The target was a PAAR domain-containing protein from Pseudomonas. Its site consisted of an exposed strand, the loops around it and the start of a helix.

Target sequence: MAYAVREGDPTSTGGFVISASGTQLIEERRLARMGDPVWCPACEKVGYIAQGNPTFIDEYVAVATHGHEVQCDCDRGTHTLIASQQSHAADMDAAIEIPPDMATEAKLRAEKMTQARKAG

Starting minibinder, 66 residues: QSDKEKMAKAILAILKQYPSSPWKMRFKSGGINIPLEMSPEEAKEYVKEYLPEYADEFEEELAELQ

Predicted structure:
Amino acid sequence: MAYAVREGDPTSTGGFVISASGTQLIEERRLARMGDPVWCPACEKVGYIAQGNPTFIDEYVAVATHGHEVQCDCDRGTHTLIASQQSHAADMDAAIEIPPDMATEAKLRAEKMTQARKAG
Amino acid sequence: QSDKEKMAKAILAILKQYPSSPWKMRFKSGGINIPLEMSPEEAKEYVKEYLPEYADEFEEELAELQ
Repeated sequence: MAYAVREGDPTSTGGFVISASGTQLIEERRLARMGDPVWCPACEKVGYIAQGNPTFIDEYVAVATHGHEVQCDCDRGTHTLIASQQSHAADMDAAIEIPPDMATEAKLRAEKMTQARKAG
Repeated sequence: QSDKEKMAKAILAILKQYPSSPWKMRFKSGGINIPLEMSPEEAKEYVKEYLPEYADEFEEELAELQ
């Protein structure tokens, strides 16, 4: 099931969604969207949500759903999101990927969001 | 809304974020991943064909990225 991921949700490497950019709250936590920053304890770095669900768009950005990949320094496919709620899901299990040639920009944006979170 | 309209809205959103990059989608149906790849040009044609009423918004959003 393609359950929506939220700020603070855990990941398969023991990390969590650092800050979420969604415009909606589900059970008091903000929806996470493609590009949002994730802490990876295995890499000891901030990664970013590399996928989003094209069947669940929040103000022109795809919402991240259960099982979507995080781009960090871990092996491809080993860092995935774990949704902590089962009341809201996308229509389909689907993914769109941040293009590889935009990876540097995505990482920089995720780092900026992390710094803004610390300031607030 | 039809499945085509929902897809076109997703494509419009991605064009706003990545207007010059080709990108990939997948859909999982019956346990099988169905891949879809698009260039920016193919994506623009899809939006024009299936969401003609969004044409002005589409042009506006692309201009904001320039």

All structures and binding effects described here were computed, and experiments would be needed to confirm them.

In the starting model, binder residues K24, R26 and K28 formed backbone hydrogen bonds with target E97, A95 and D93, pairing one strand with the other. Between them, the binder's W23, M25 and F27 covered a nonpolar patch that included target P54 and I96, with the binder's first helix lying alongside. Each mutant was compared with its parent, the best design up to that point.

The first mutant swapped A to L at position 10 and R to I at position 26, which on this prediction would make binding weaker. Binder A10 had rested against target P54, while binder R26 had formed a salt bridge with target D93. The mutant could not be placed reliably on the target. Leucine may have crowded the helix contact, and isoleucine could not supply the charge, but the two effects were not separated.

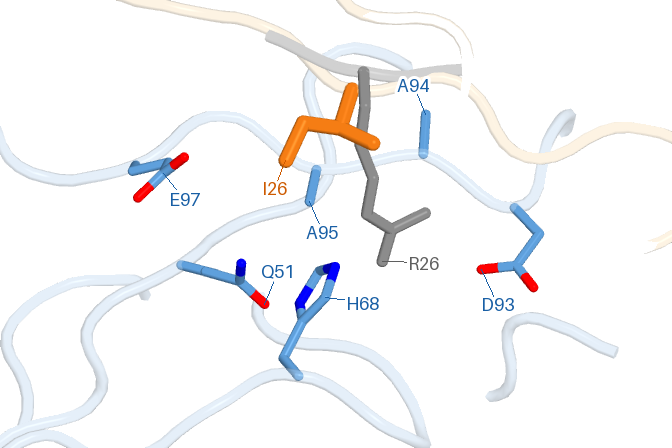
R to I at binder position 26 near target D93 and A95, with the old side chain gray, the new one orange and target residues blue. Dashes in these pictures mark polar contacts in a single prediction; some don't hold up in repeat predictions, and the text doesn't count them.

The computed binding call for K to F at position 24 was a loss. The lysine had paired with target E97 through its backbone, and the mutant had no dependable bound model. Phenylalanine offers the same backbone groups, so the cost may have come from replacing a flexible, positive side chain with an aromatic ring beside an acidic residue.

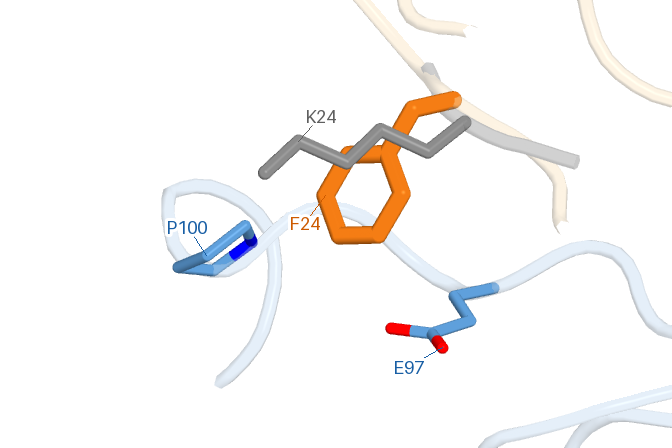
K to F at binder position 24, with target E97 and P100.

F to R at position 27, together with E to Y at position 57, was a predicted loser for binding. Binder F27 had nestled among target P54, M92 and A94, whereas binder E57, in the third helix, had made no lasting contact. The mutant's placement was uncertain. Putting a charge into that nonpolar patch was a plausible cause, although neither swap was tested alone.

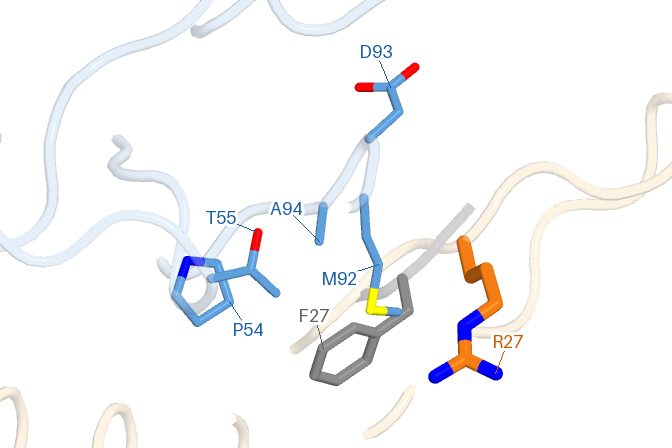
F to R at binder position 27, with target P54, M92 and A94.

The mutant with Y to V at position 18 and K to R at position 28 was modelled as a compromised binder. The tyrosine had reached from a loop to target M34, I98, P99 and M102, and the lysine had lain against target D93. No reliable complex emerged. Valine may have been too short to cover the same surface, though the bulkier arginine could also have contributed.

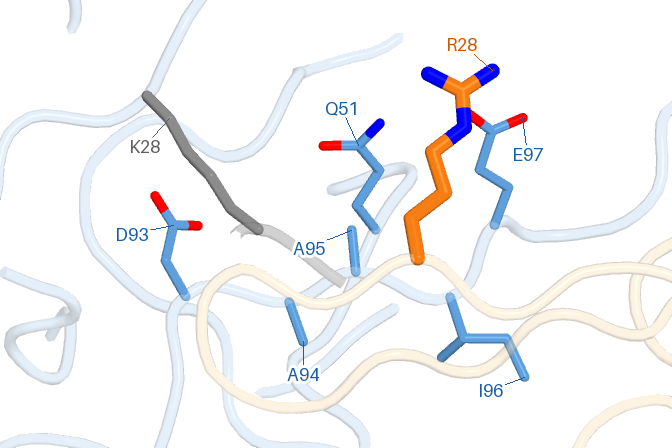
K to R at binder position 28, overlaid on the parent's pose, with target Q51 and D93.

Swapping S to T at position 21 was predicted to strengthen binding, and this mutant replaced the starting design as parent. Serine had touched target P99 and hydrogen-bonded to target D101, while threonine only grazed P99, so the local contacts did not explain the gain. Along the first helix, binder D3, K6 and M7 picked up target M92. Meanwhile the K6 salt bridge to target D91 disappeared, as did the contacts of binder A13 with target Y60 and binder Q17 with target V61.

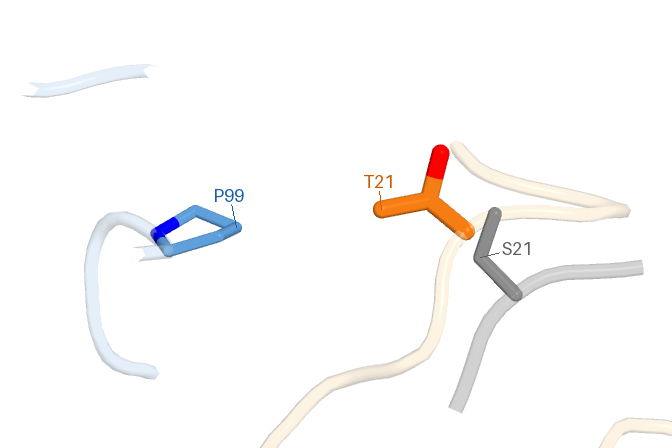
S to T at binder position 21 beside target P99, with the earlier binder overlaid on the mutant's pose.

For Q to L at position 17 with R to L at position 26, the predicted result was a large loss of binding. In the parent, the glutamine had hydrogen-bonded to the backbone of target Y60, and the arginine had paired with target D93. Leucine side chains can do neither, which may explain why the mutant found no convincing position. The arginine had again been removed alongside another swap, leaving its own share uncertain.

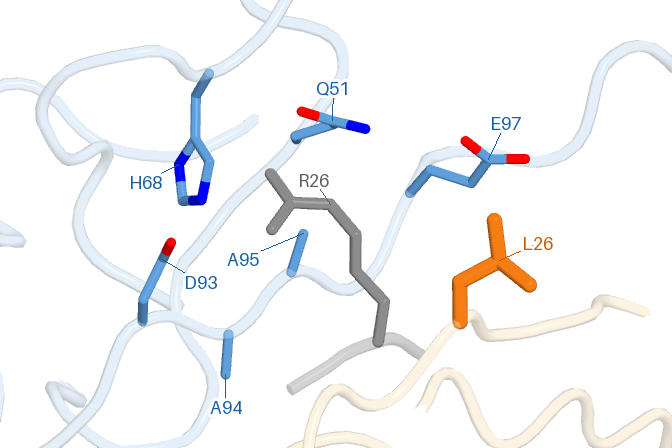
R to L at binder position 26, with target D93 and A95.

K to I at position 6 plus Y to F at position 18 came out as a computed winner for binding, and both swaps were kept. Isoleucine retained the lysine's contacts with target D91 and M92 and added T55. The parent's tyrosine had only brushed target M34, but phenylalanine settled against M34, I96, P99 and M102, and binder T21 closed onto target P99. Better nonpolar packing at either position, or both, could account for the gain.

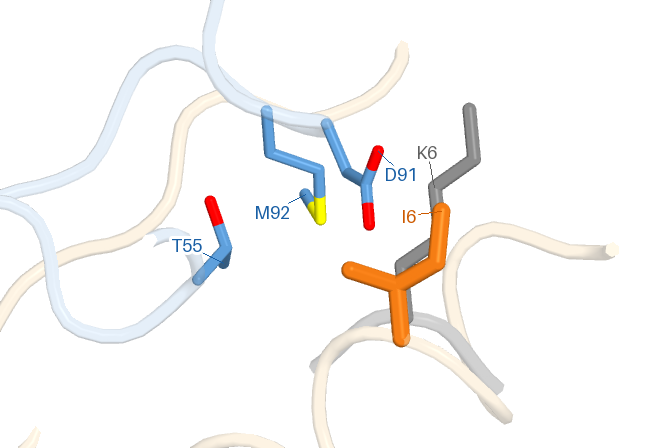
K to I at binder position 6, with target T55, D91 and M92.

The mutant carrying I to A at position 14 behaved as an improved binder in the model and became the parent. Isoleucine had contacted target P54 and I96, whereas alanine scarcely reached I96. Elsewhere, binder Q1 gained a hydrogen bond to target D91, and binder Q17 regained target V61. The smaller side chain may have let the helix seat more comfortably.

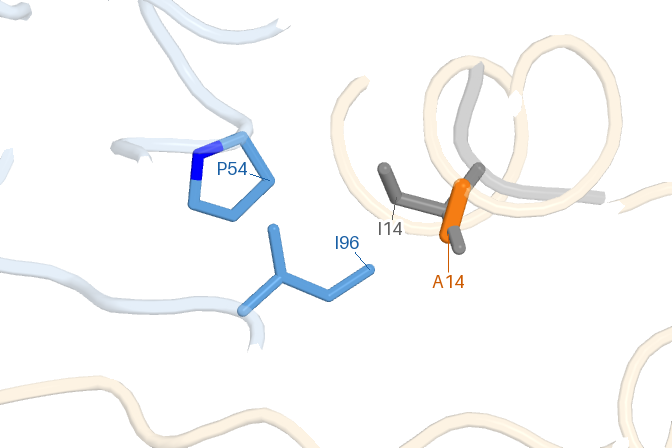
I to A at binder position 14, with target P54 and I96.

By prediction, A to S at position 8 with W to F at position 23 made binding stronger, and the pair was carried forward. Position 8 had no persistent target contact before or after, and both rings at position 23 lay against target I96. Binder F27 gained a contact with target P54, while binder K16 lost one with target Y60. A smaller ring may have eased the fit of the strand, but an indirect effect of the serine could not be excluded.

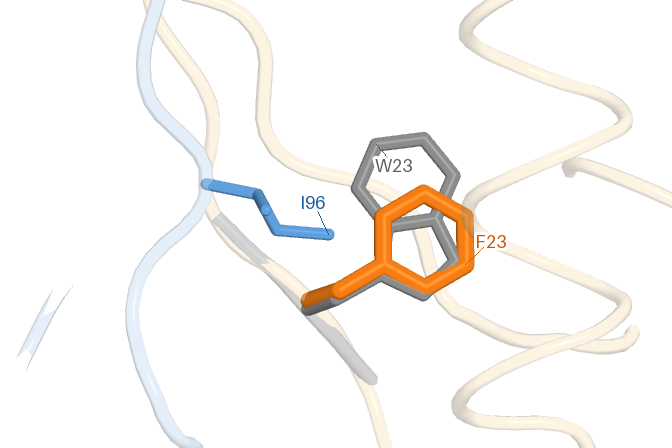
W to F at binder position 23, with target I96.

The modelled binding call for K to R at position 24 was essentially no change, so the parent stood. Arginine kept both the backbone bond and the packing with target E97, and binder K16 returned to target Y60. Either long, positive side chain appeared to suit this acidic neighbour.

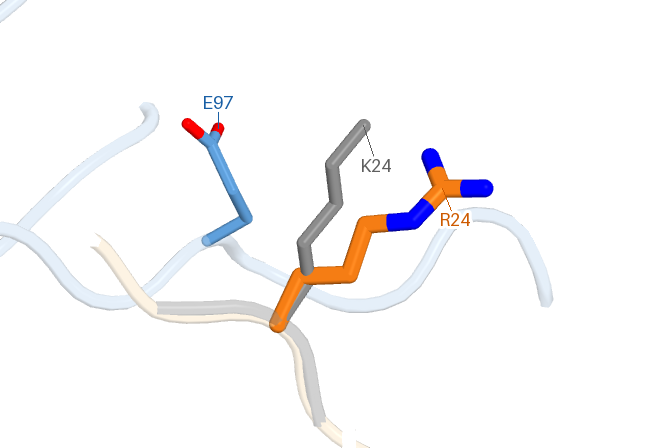
K to R at binder position 24, with target E97.

Combining K to R at position 24 with E to D at position 41 was neutral for predicted binding, and neither swap was kept. Arginine held the backbone bond to target E97 but no longer packed against it. Binder position 41, in the second helix, kept its charge and made no regular target contact with either residue.

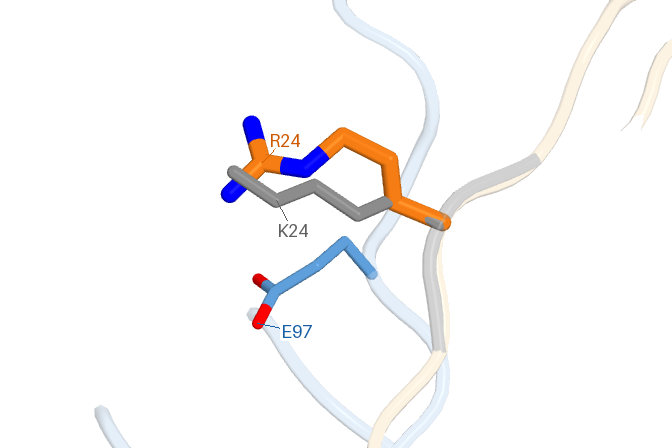
K to R at binder position 24 in the double mutant, with target E97.

With Q to M at position 17, the mutant was modelled as a binder equivalent to the parent, which was retained. Glutamine had touched target V61 and hydrogen-bonded to the backbone of target A62. Methionine instead leaned on target V61, A62 and I96, so added nonpolar contact may have offset the missing bond.

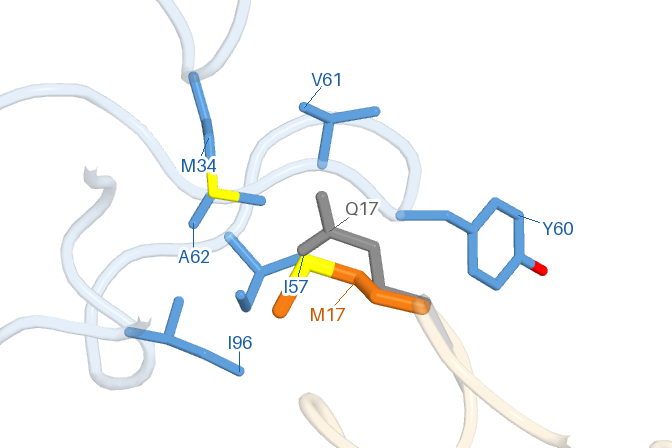
Q to M at binder position 17, with target V61, A62 and I96.

On this prediction, joining Q to M at position 17 with K to R at position 24 would leave binding about the same. Methionine again met target V61, A62 and I96, and arginine preserved the lysine's contacts with target E97. Two individually neutral swaps offered no evident benefit together, and the parent stayed.

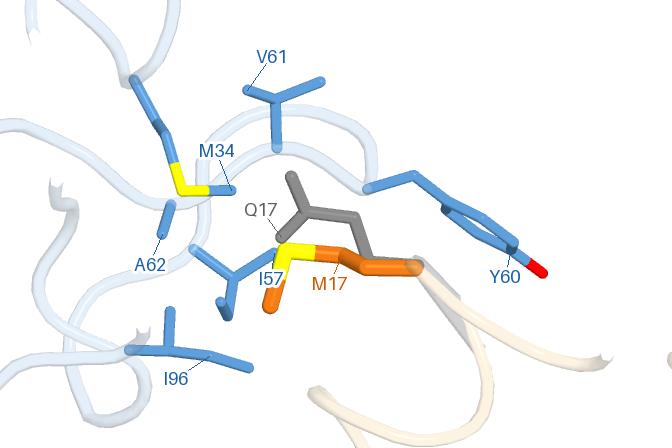
Q to M at binder position 17 in the double mutant, with target V61, A62 and I96.

The computed call for P to G at position 22 with M to W at position 25 was a heavy loss of binding. The proline had only skimmed target P99, while the methionine had fitted against target P54 and I96. The mutant yielded no trustworthy arrangement. Tryptophan may have been too bulky for that space, glycine may have loosened the loop leading into the strand, or both.

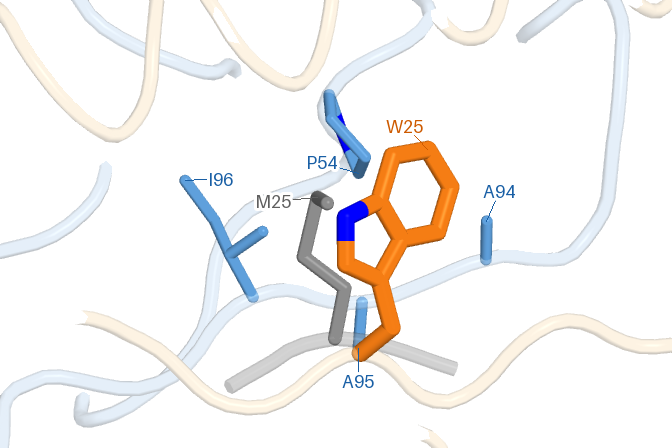
M to W at binder position 25, with target P54 and I96.

P to S at position 22 rated as neutral for modelled binding and was not adopted. Serine, like proline, made only glancing contact with target P99. Proline thus seemed dispensable, which cast more suspicion on the preceding tryptophan without clearing glycine.

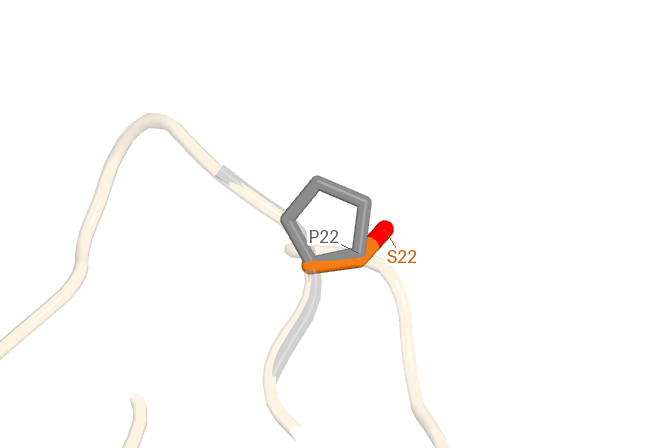
P to S at binder position 22, with no target residue close enough to be drawn.

The mutant with F to Y at position 23 was predicted to be a severely compromised binder and was discarded. The ring still met target I96 and binder A10 gained target T55, but binder T21 lost the hydrogen bond to target D101 that it made in this parent. The added hydroxyl may have been poorly accommodated in nonpolar surroundings, though these modest contact changes did not fully explain so large a loss.

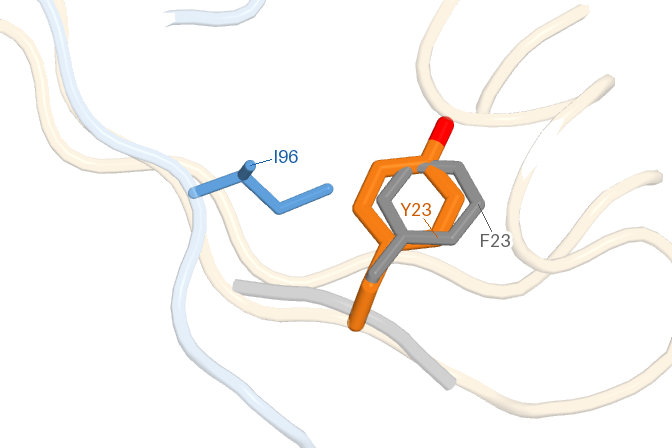
F to Y at binder position 23, with target I96.

The best design overall carried I6, S8, A14, F18, T21 and F23. Its predicted binding was far better than that of the starting design, and its interface was modelled with confidence.

Final sequence: QSDKEIMSKAILAALKQFPSTPFKMRFKSGGINIPLEMSPEEAKEYVKEYLPEYADEFEEELAELQ

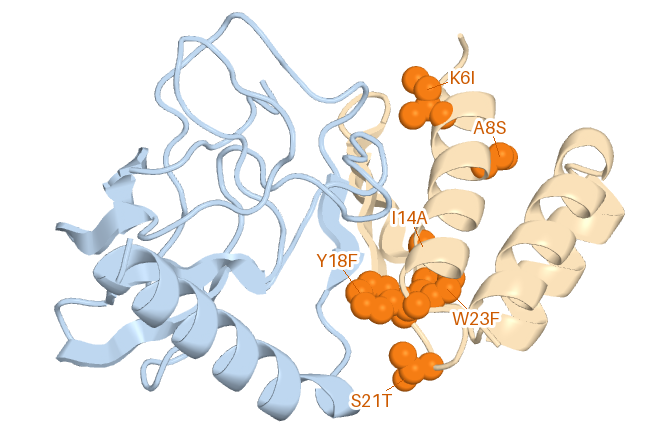
The final complex, with the target pale blue, the binder pale orange and the side chains that differ from the start as orange spheres.

Taken together, the predictions favored a binder strand whose positions 24, 26 and 28 paired through the backbone with target E97, A95 and D93. Lysine or arginine suited binder position 24, and the best design kept arginine at 26 for its salt bridge to target D93. The nonpolar patch of target P54, M92, A94 and I96 was best covered by phenylalanines at binder positions 23 and 27 with methionine at 25. In the binder's helix, the favored combination was isoleucine at 6, small alanines at 10 and 14, and glutamine or methionine at 17. The following loop did best with phenylalanine at 18 and threonine at 21, both against target P99.

The predictions disfavored phenylalanine at binder position 24 and, strongly, tyrosine at 23. Less certainly, because the evidence came from paired swaps, they also argued against extra bulk at 10 or 25, a short side chain at 18, an aliphatic residue at 26 and a positive charge at 27.